The target was a Streptomyces protein of the WXG100 family of type VII secretion targets. The site lay on its helices, where acidic side chains mingled with arginines and a small hydrophobic patch.

Target sequence: MNGQKSSVASTRSGIAALEQAFSGIMRIRNDVNSTQHTLGSGYQGSDGGGFQKLLTAWDEQVDVILRNLDSMVDTLNQTMAKHNEQQGSTNQDIDSAFSRSEAAFKAITG

Starting nanobody: DVQLQASGGGSVQAGGSLRLSCVASQNIFSIVALGWYRQVPGSQRERVALITNRGIDYAGSVEGRFTISRDNAKNSIYLQMNNLKPEDSAVYYCRARNDDTYWGQGTQVTVSS

In silico complex, binder last:
């Protein structure tokens, strides 16, 4: 709190950044899923559908990231709305969602 | 864009049951998160139940009494509310997260002693 920005301003900036991340990842997900649909209708490779399985696994991990980003935004919005009524800690929820997203991101990149 | 219409609210006596419905204008299978929230006047909207592709989560105050479900063929989610208590009185909203966050209009639930 005794920093360079108020708690409300920092929370609002964090929400904006998370929403940008969500939108960007959704765009990529939609592009990949559209490509997967095109390949699935015409692709008959000798890999026994391995690429399709990889893309499906990727999509499942992307879903985890999106779900966690949504949870973080939802929690932060509720915290901002309660600012006038009571103080509450959201660190546990945010840390948990961040940890789950990081694990999913590593699975995609690892 | 997702349009959401909530219905099924009403007045019941304590111990009674209600079933809320929320119909989406688009396919709900691919939506990131769906849920029910409630708000008492003068208070903040609180999450009651959440359903995702990975599972269901309930607020502690309603666990065991409320059940969220979905019907992908009807593009609908439901909230079965059993053993209702006066503190469950609120306006109930359905929420969908896709590219953005979308809210239904709300449906009033009133539980009398």
């Amino acid at each position: 709190m005794n920093g360079q920005k108020s708690s409300v301003a920092s929370t609002r900036s964090g929400i904006a950044a998370l929403e940008q991340a969500f939108s960007g990842i959704m765009r990529i997900r939609n592009d990949v899923n559209s490509t997967q649909h095109t390949l699935g209708s015409g692709y008959q490779g000798s890999d026994g559908g391995g690429f399709q399985k990889l893309l499906t696994a990727w999509d499942e991990q992307v879903d985890v990231i999106l779900r966690n980003l949504d949870s973080m935004v939802d929690t932060l919005n509720q915290t901002m709305a309660k600012h006038n009524e009571q103080q509450g800690s959201t660190n546990q929820d945010i840390d948990s969602a961040f940890s789950r997203s990081e694990a999913a991101f590593k699975a995609i990149t690892g | 864009d997702v349009q959401l219409q909530a219905s099924g609210g009403g007045s019941v006596q304590a111990g009674g049951s209600l079933r809320l419905s929320c119909v989406a204008s688009q396919n709900i299978f691919s939506i990131v998160a769906l849920g029910w929230y409630r708000q008492v006047p003068g208070s903040q909207r609180e999450r009651v139940a959440l359903i995702t592709n990975r599972g269901i989560d309930y607020a502690g105050s309603v666990e065991g009494r409320f059940t969220i479900s979905r019907d992908n063929a009807k593009n609908s989610i439901y909230l079965q509310m059993n053993n209702l208590k006066p503190e469950d009185s609120a306006v109930y909203y359905c929420r969908a997260r896709n590219d953005d966050t979308y809210w239904g209009q709300g449906t009033q639930v009133t539980v009398s002693s």

All structures and outcomes here came from computed predictions of the interface, with no affinity measured. Numbering runs sequentially along each chain, not by an antibody scheme, and edited residues always belong to the binder.

In the starting model, the binder's CDR3 arginines paired with target E19 and D70, and its framework R47 with target D74. Its CDR1 and CDR2 loops leaned on target R67.

## Round 1: R54L

Leucine replaced R54 in CDR2, which had rested against target R67 despite their like charges. The edit was predicted to be deleterious. No reliable binding pose emerged, so contacts could not explain why removing an apparent repulsion hurt.

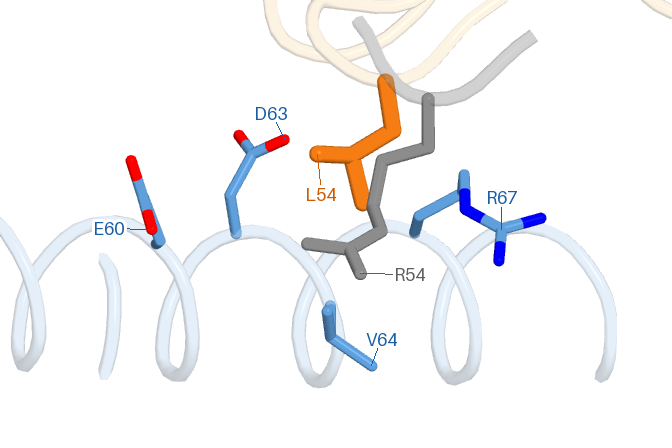
R54L near target E60, D63, V64 and R67, with the old side chain gray, the new one orange and target residues blue. Each close-up shows one of several predicted models, with close polar atoms joined by dashes; only those that persist from model to model count as bonds in the text.

## Round 2: I31N, A33F, R97K

In CDR1, I31 had no steady partner and A33 grazed target D70. In CDR3, R97 formed salt bridges with target E19 and D70 and lay against F22. The variant underperformed in silico and could not be placed confidently. Phenylalanine may have crowded the interface, but its effect was not isolated.

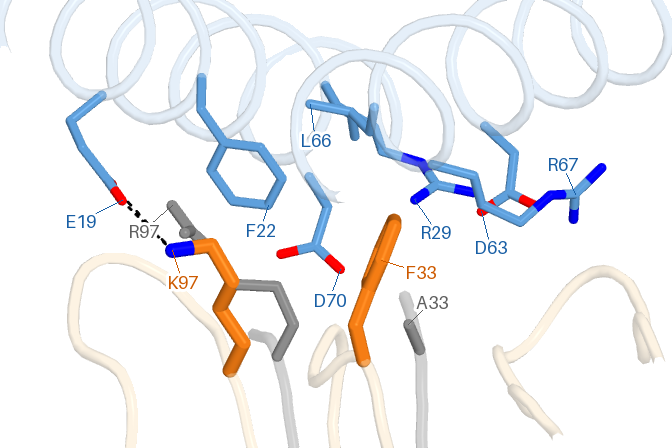
R97K and A33F amid target residues including E19, F22, R67 and D70.

## Round 3: N53K

N53 in CDR2, which only brushed target D63, became lysine. This was predicted to be neutral and was not kept. K53 gained a salt bridge to target D59 but approached the positive R29, so attraction and repulsion may have cancelled.

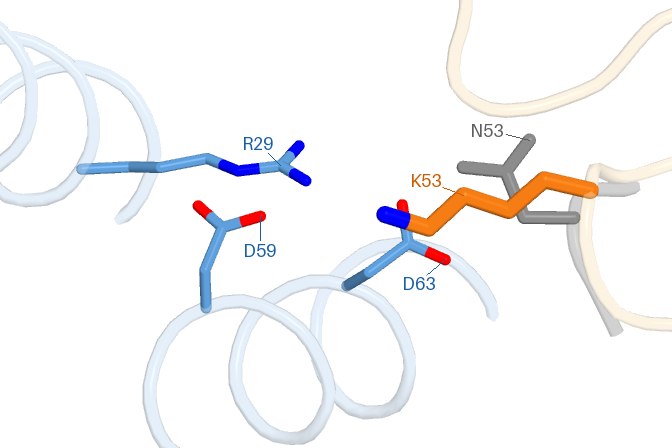
N53K with target R29, D59 and D63.

## Round 4: R95N, R97M, T101V

Within CDR3, R95 paired with target D70, R97 with target E19 and D70, and T101 skimmed the same D70. The variant fell far below the current lead in silico and had no dependable pose. Removing the positive charges facing this acidic patch was the likely cause.

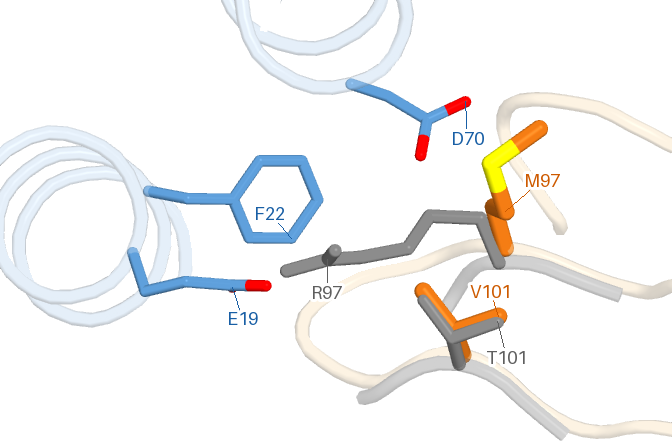
R97M and T101V with target E19, F22 and D70.

## Round 5: D99Q

Glutamine replaced D99, a CDR3 residue in faint contact with target F22, S23 and M26. The predicted effect was neutral, and the starting design stayed. Q99 settled against target M26, plausibly through its longer, uncharged side chain, but to no evident advantage.

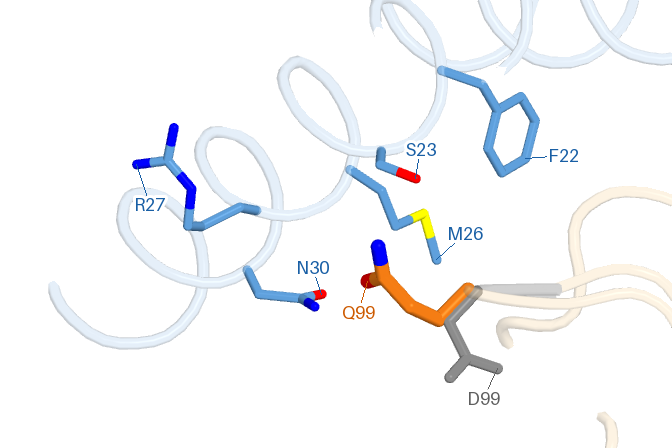
D99Q beside target F22, S23, M26, R27 and N30.

## Round 6: R95L

R95, the salt-bridge partner of target D70, became leucine. This lone edit was predicted to be strongly deleterious, and the pose became uncertain. Leucine offers a carboxylate neither charge nor hydrogen bonds, which suggested that the pairing had anchored CDR3.

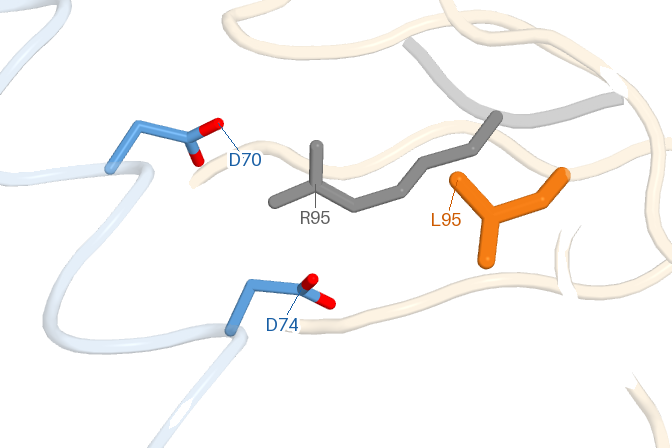
R95L with target D70 and D74.

## Round 7: A33G, N53Y, R95S

A33 and N53 lightly touched target D70 and D63, respectively, while R95 held its bridge to D70. The combination underperformed badly in silico, yielding no trustworthy pose. Given round 6, losing R95 could have been enough, though the other edits may have contributed.

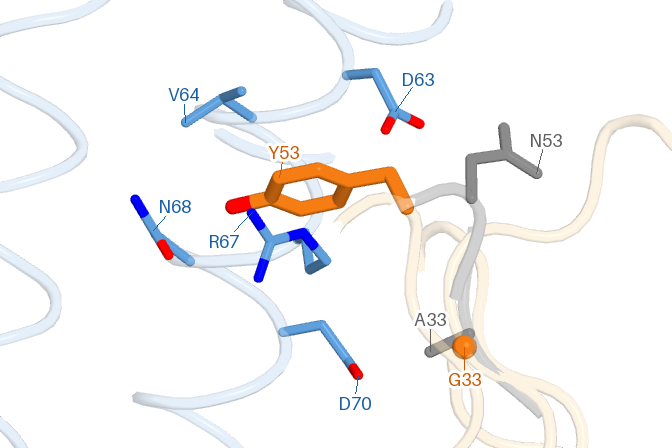
N53Y and A33G near target residues including D63, R67 and D70.

## Round 8: R97P

Proline replaced R97, which had reached target E19, F22 and D70. The edit was predicted to be highly deleterious, and no convincing complex formed. Proline removes the charge and constrains the backbone, and either could have disrupted CDR3.

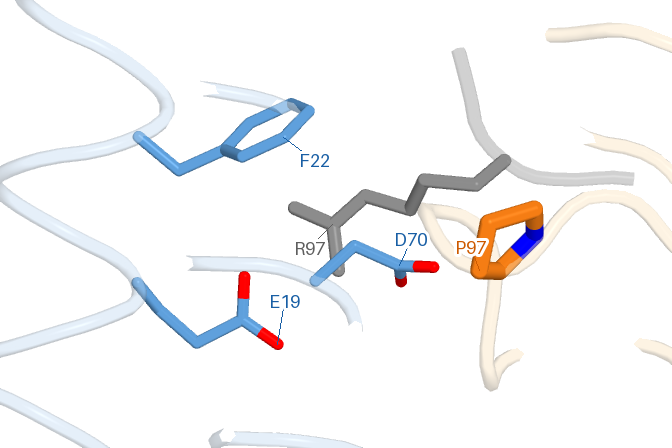
R97P with target E19, F22 and D70.

## Round 9: I31N, R97K, T101I

I31 lacked a stable contact, R97 bridged target E19 and D70, and T101 grazed the latter. This variant outperformed the starting design in silico and became the current lead.

The pose shifted. N31 hydrogen-bonded to target N30 and N33, K97 preserved the salt bridges, and I101 just reached target E19. Binder Y37 and R47 gained polar contacts with target D70, while binder V32 left target L66 and R67. A polar amide probably suited the target's asparagines better than isoleucine had. Yet round 2 shared I31N and R97K, so keeping A33, adding I101, or both apparently mattered.

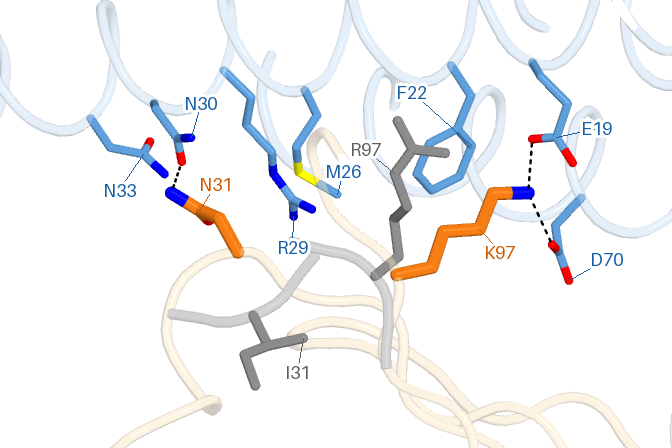
R97K and I31N with target residues including E19, F22, N30, N33 and D70.

## Round 10: R54Y, G55S, D99L

In the shifted pose, R54 paired with target D59, G55 brushed target D63 and R67, and D99 paired with target R27. Together the edits were predicted to be deleterious. Y54 hydrogen-bonded to target D59 and S55 to target R67, while L99 lay against target S23, M26 and R27. These uncharged contacts perhaps failed to repay the lost salt bridges and other contacts lost nearby.

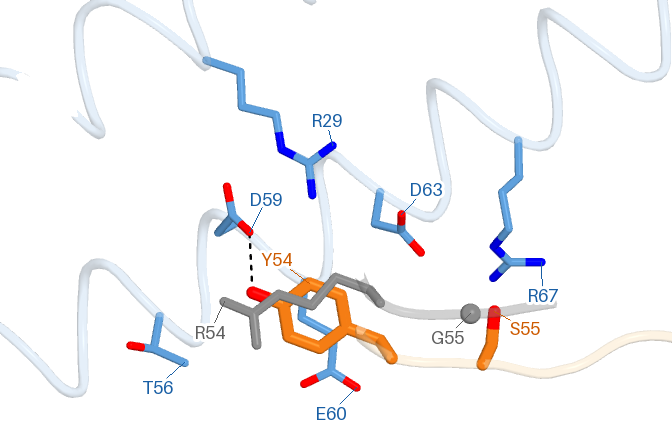
R54Y and G55S among target residues including D59, E60, D63 and R67.

## Round 11: N53K, R54T, D99Q

N53 scarcely met target R29 and D63, R54 bridged to target D59 while close to R29, and D99 engaged target S23 and R27. The set was predicted to be beneficial and was carried forward.

K53 took over the bridge to target D59. T54 hydrogen-bonded to target D63 and R67, and Q99 rested on target M26 and R27 while retaining a backbone hydrogen bond with S23. Threonine's hydroxyl can both donate and accept, which may suit neighbouring acidic and basic partners. N53K and D99Q had each been neutral, but before the pose shifted, so R54T could not take sole credit.

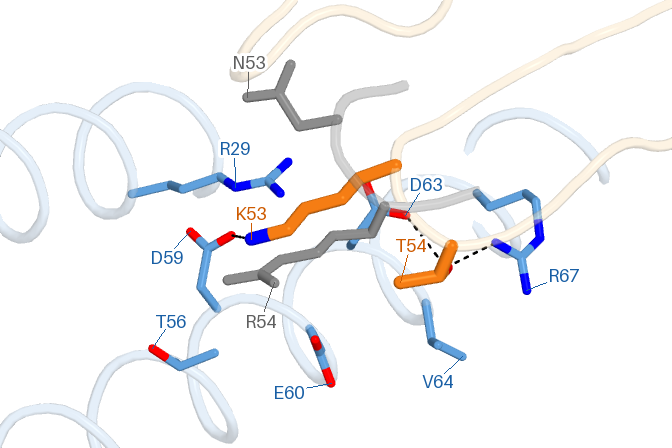
R54T and N53K with target residues including R29, D59, D63 and R67.

## Round 12: K53G, G55A, D57E

In CDR2, K53 contacted target D59 and D63, G55 skimmed target R67, and D57 formed a salt bridge with that arginine. The variant underperformed the current lead by a wide margin in silico. E57 kept its bridge, but G53 and A55 made only glancing contacts, and binder T52 lost its hydrogen bond to target R67. Losing the lysine and moving the flexible glycine may have unsettled the loop.

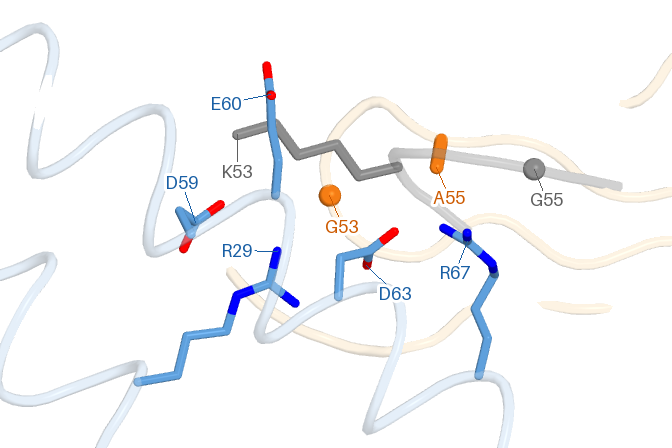
K53G and G55A near target R29, D59, E60, D63 and R67.

## Round 13: K53Y

Tyrosine replaced K53, the partner of target D59 and D63. The change was predicted to be severely deleterious and left no credible pose. Since asparagine had earlier been tolerated here, the ring's bulk may have mattered alongside the lost charge.

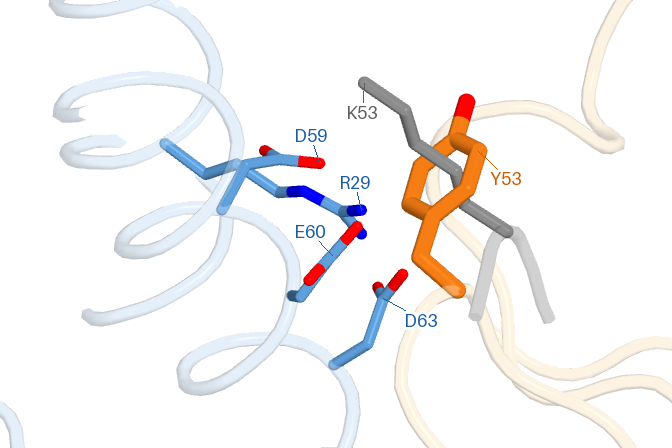
K53Y with target R29, D59, E60 and D63.

## Round 14: G55R, R95L, K97R

G55 sat at the edge of target R67, R95 paired with target D70, and K97 with target E19 and D70. In silico the variant greatly underperformed, and its placement was unreliable. R95L, damaging alone in round 6, was the likeliest cause.

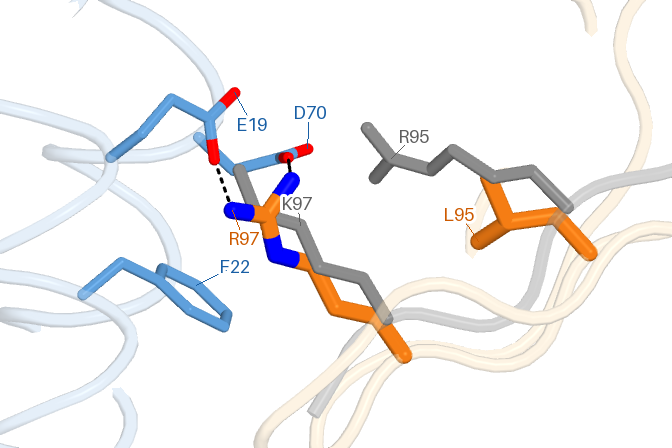
K97R and R95L with target E19, F22 and D70.

## Round 15: D57K

This edit reversed the charge of D57, which had formed a salt bridge with target R67. It was predicted to be beneficial, and the variant became the current lead. K57 simply lay against target R67, while binder L50 lost contact with it. The contacts did not explain why giving up a salt bridge helped.

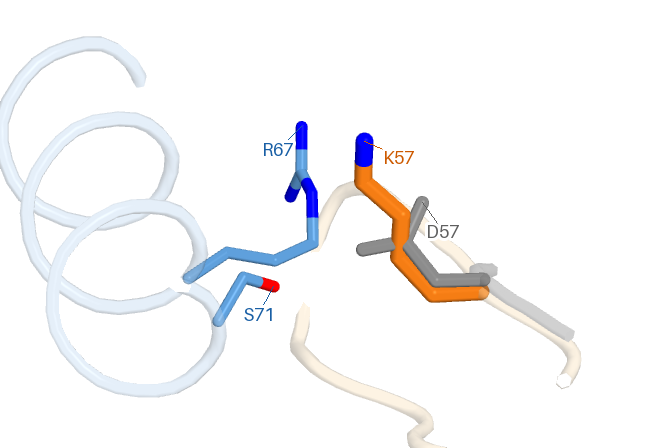
D57K beside target R67 and S71.

## Round 16: T54R, K97R, Q99D

These edits restored starting residues. T54 had hydrogen-bonded to target D63 and R67, K97 had bridged target E19 and D70, and Q99 had touched target S23, M26 and R27. The reversion was predicted to be strongly deleterious, with no well-defined pose. The larger arginines perhaps no longer fitted the rearranged interface, though no edit was isolated.

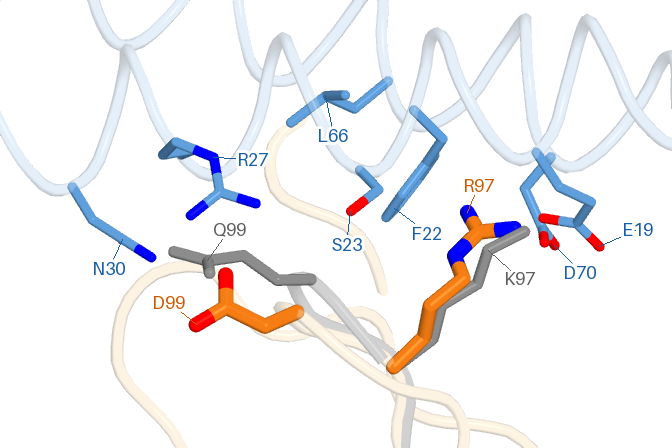
K97R and Q99D with target residues including E19, F22, R27 and D70.

## Round 17: G55A, R95G, I101N

G55 brushed target D63 and R67, R95 paired with target D70, and I101 grazed target E19. The variant underperformed heavily in silico and could not be positioned with confidence. As with every other replacement of R95, the missing salt bridge was a probable reason.

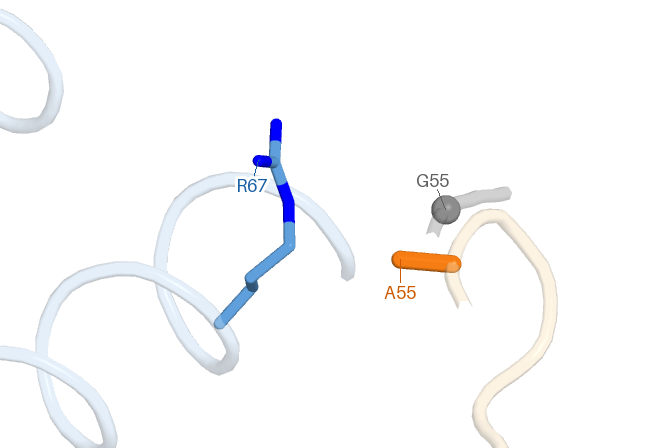
G55A next to target R67.

## The resulting design

The best design overall came from round 15: DVQLQASGGGSVQAGGSLRLSCVASQNIFSNVALGWYRQVPGSQRERVALITKTGIKYAGSVEGRFTISRDNAKNSIYLQMNNLKPEDSAVYYCRAKNQDIYWGQGTQVTVSS

It carried I31N, N53K, R54T, D57K, R97K, D99Q and T101I, and far outperformed the start in silico, with a confidently predicted interface.

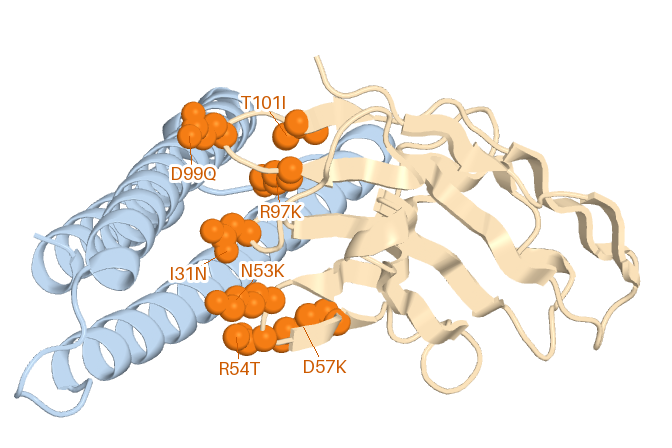
The final complex, with the target pale blue, the binder pale orange and side chains that differ from the start as orange spheres.

## What the predictions favored

The predictions favored positive side chains around target D70: arginine at binder position 95, lysine at 97 also reaching target E19 and F22, and the unedited framework R47 also reaching target D74. In CDR2 they favored lysine at 53 facing target D59, together with a small hydroxyl-bearing residue at 54 between target D63 and R67. Lysine was preferred to aspartate at 57, for unclear reasons. Neutral amides at binder positions 31 and 99 lay along the target helix around M26, R27 and R29, though they entered only through combined edits.

The clearest things to avoid were losing R95, proline at 97 and tyrosine at 53. Leucine at 54 was also disfavored, as was, less certainly, a bulky ring at binder position 33.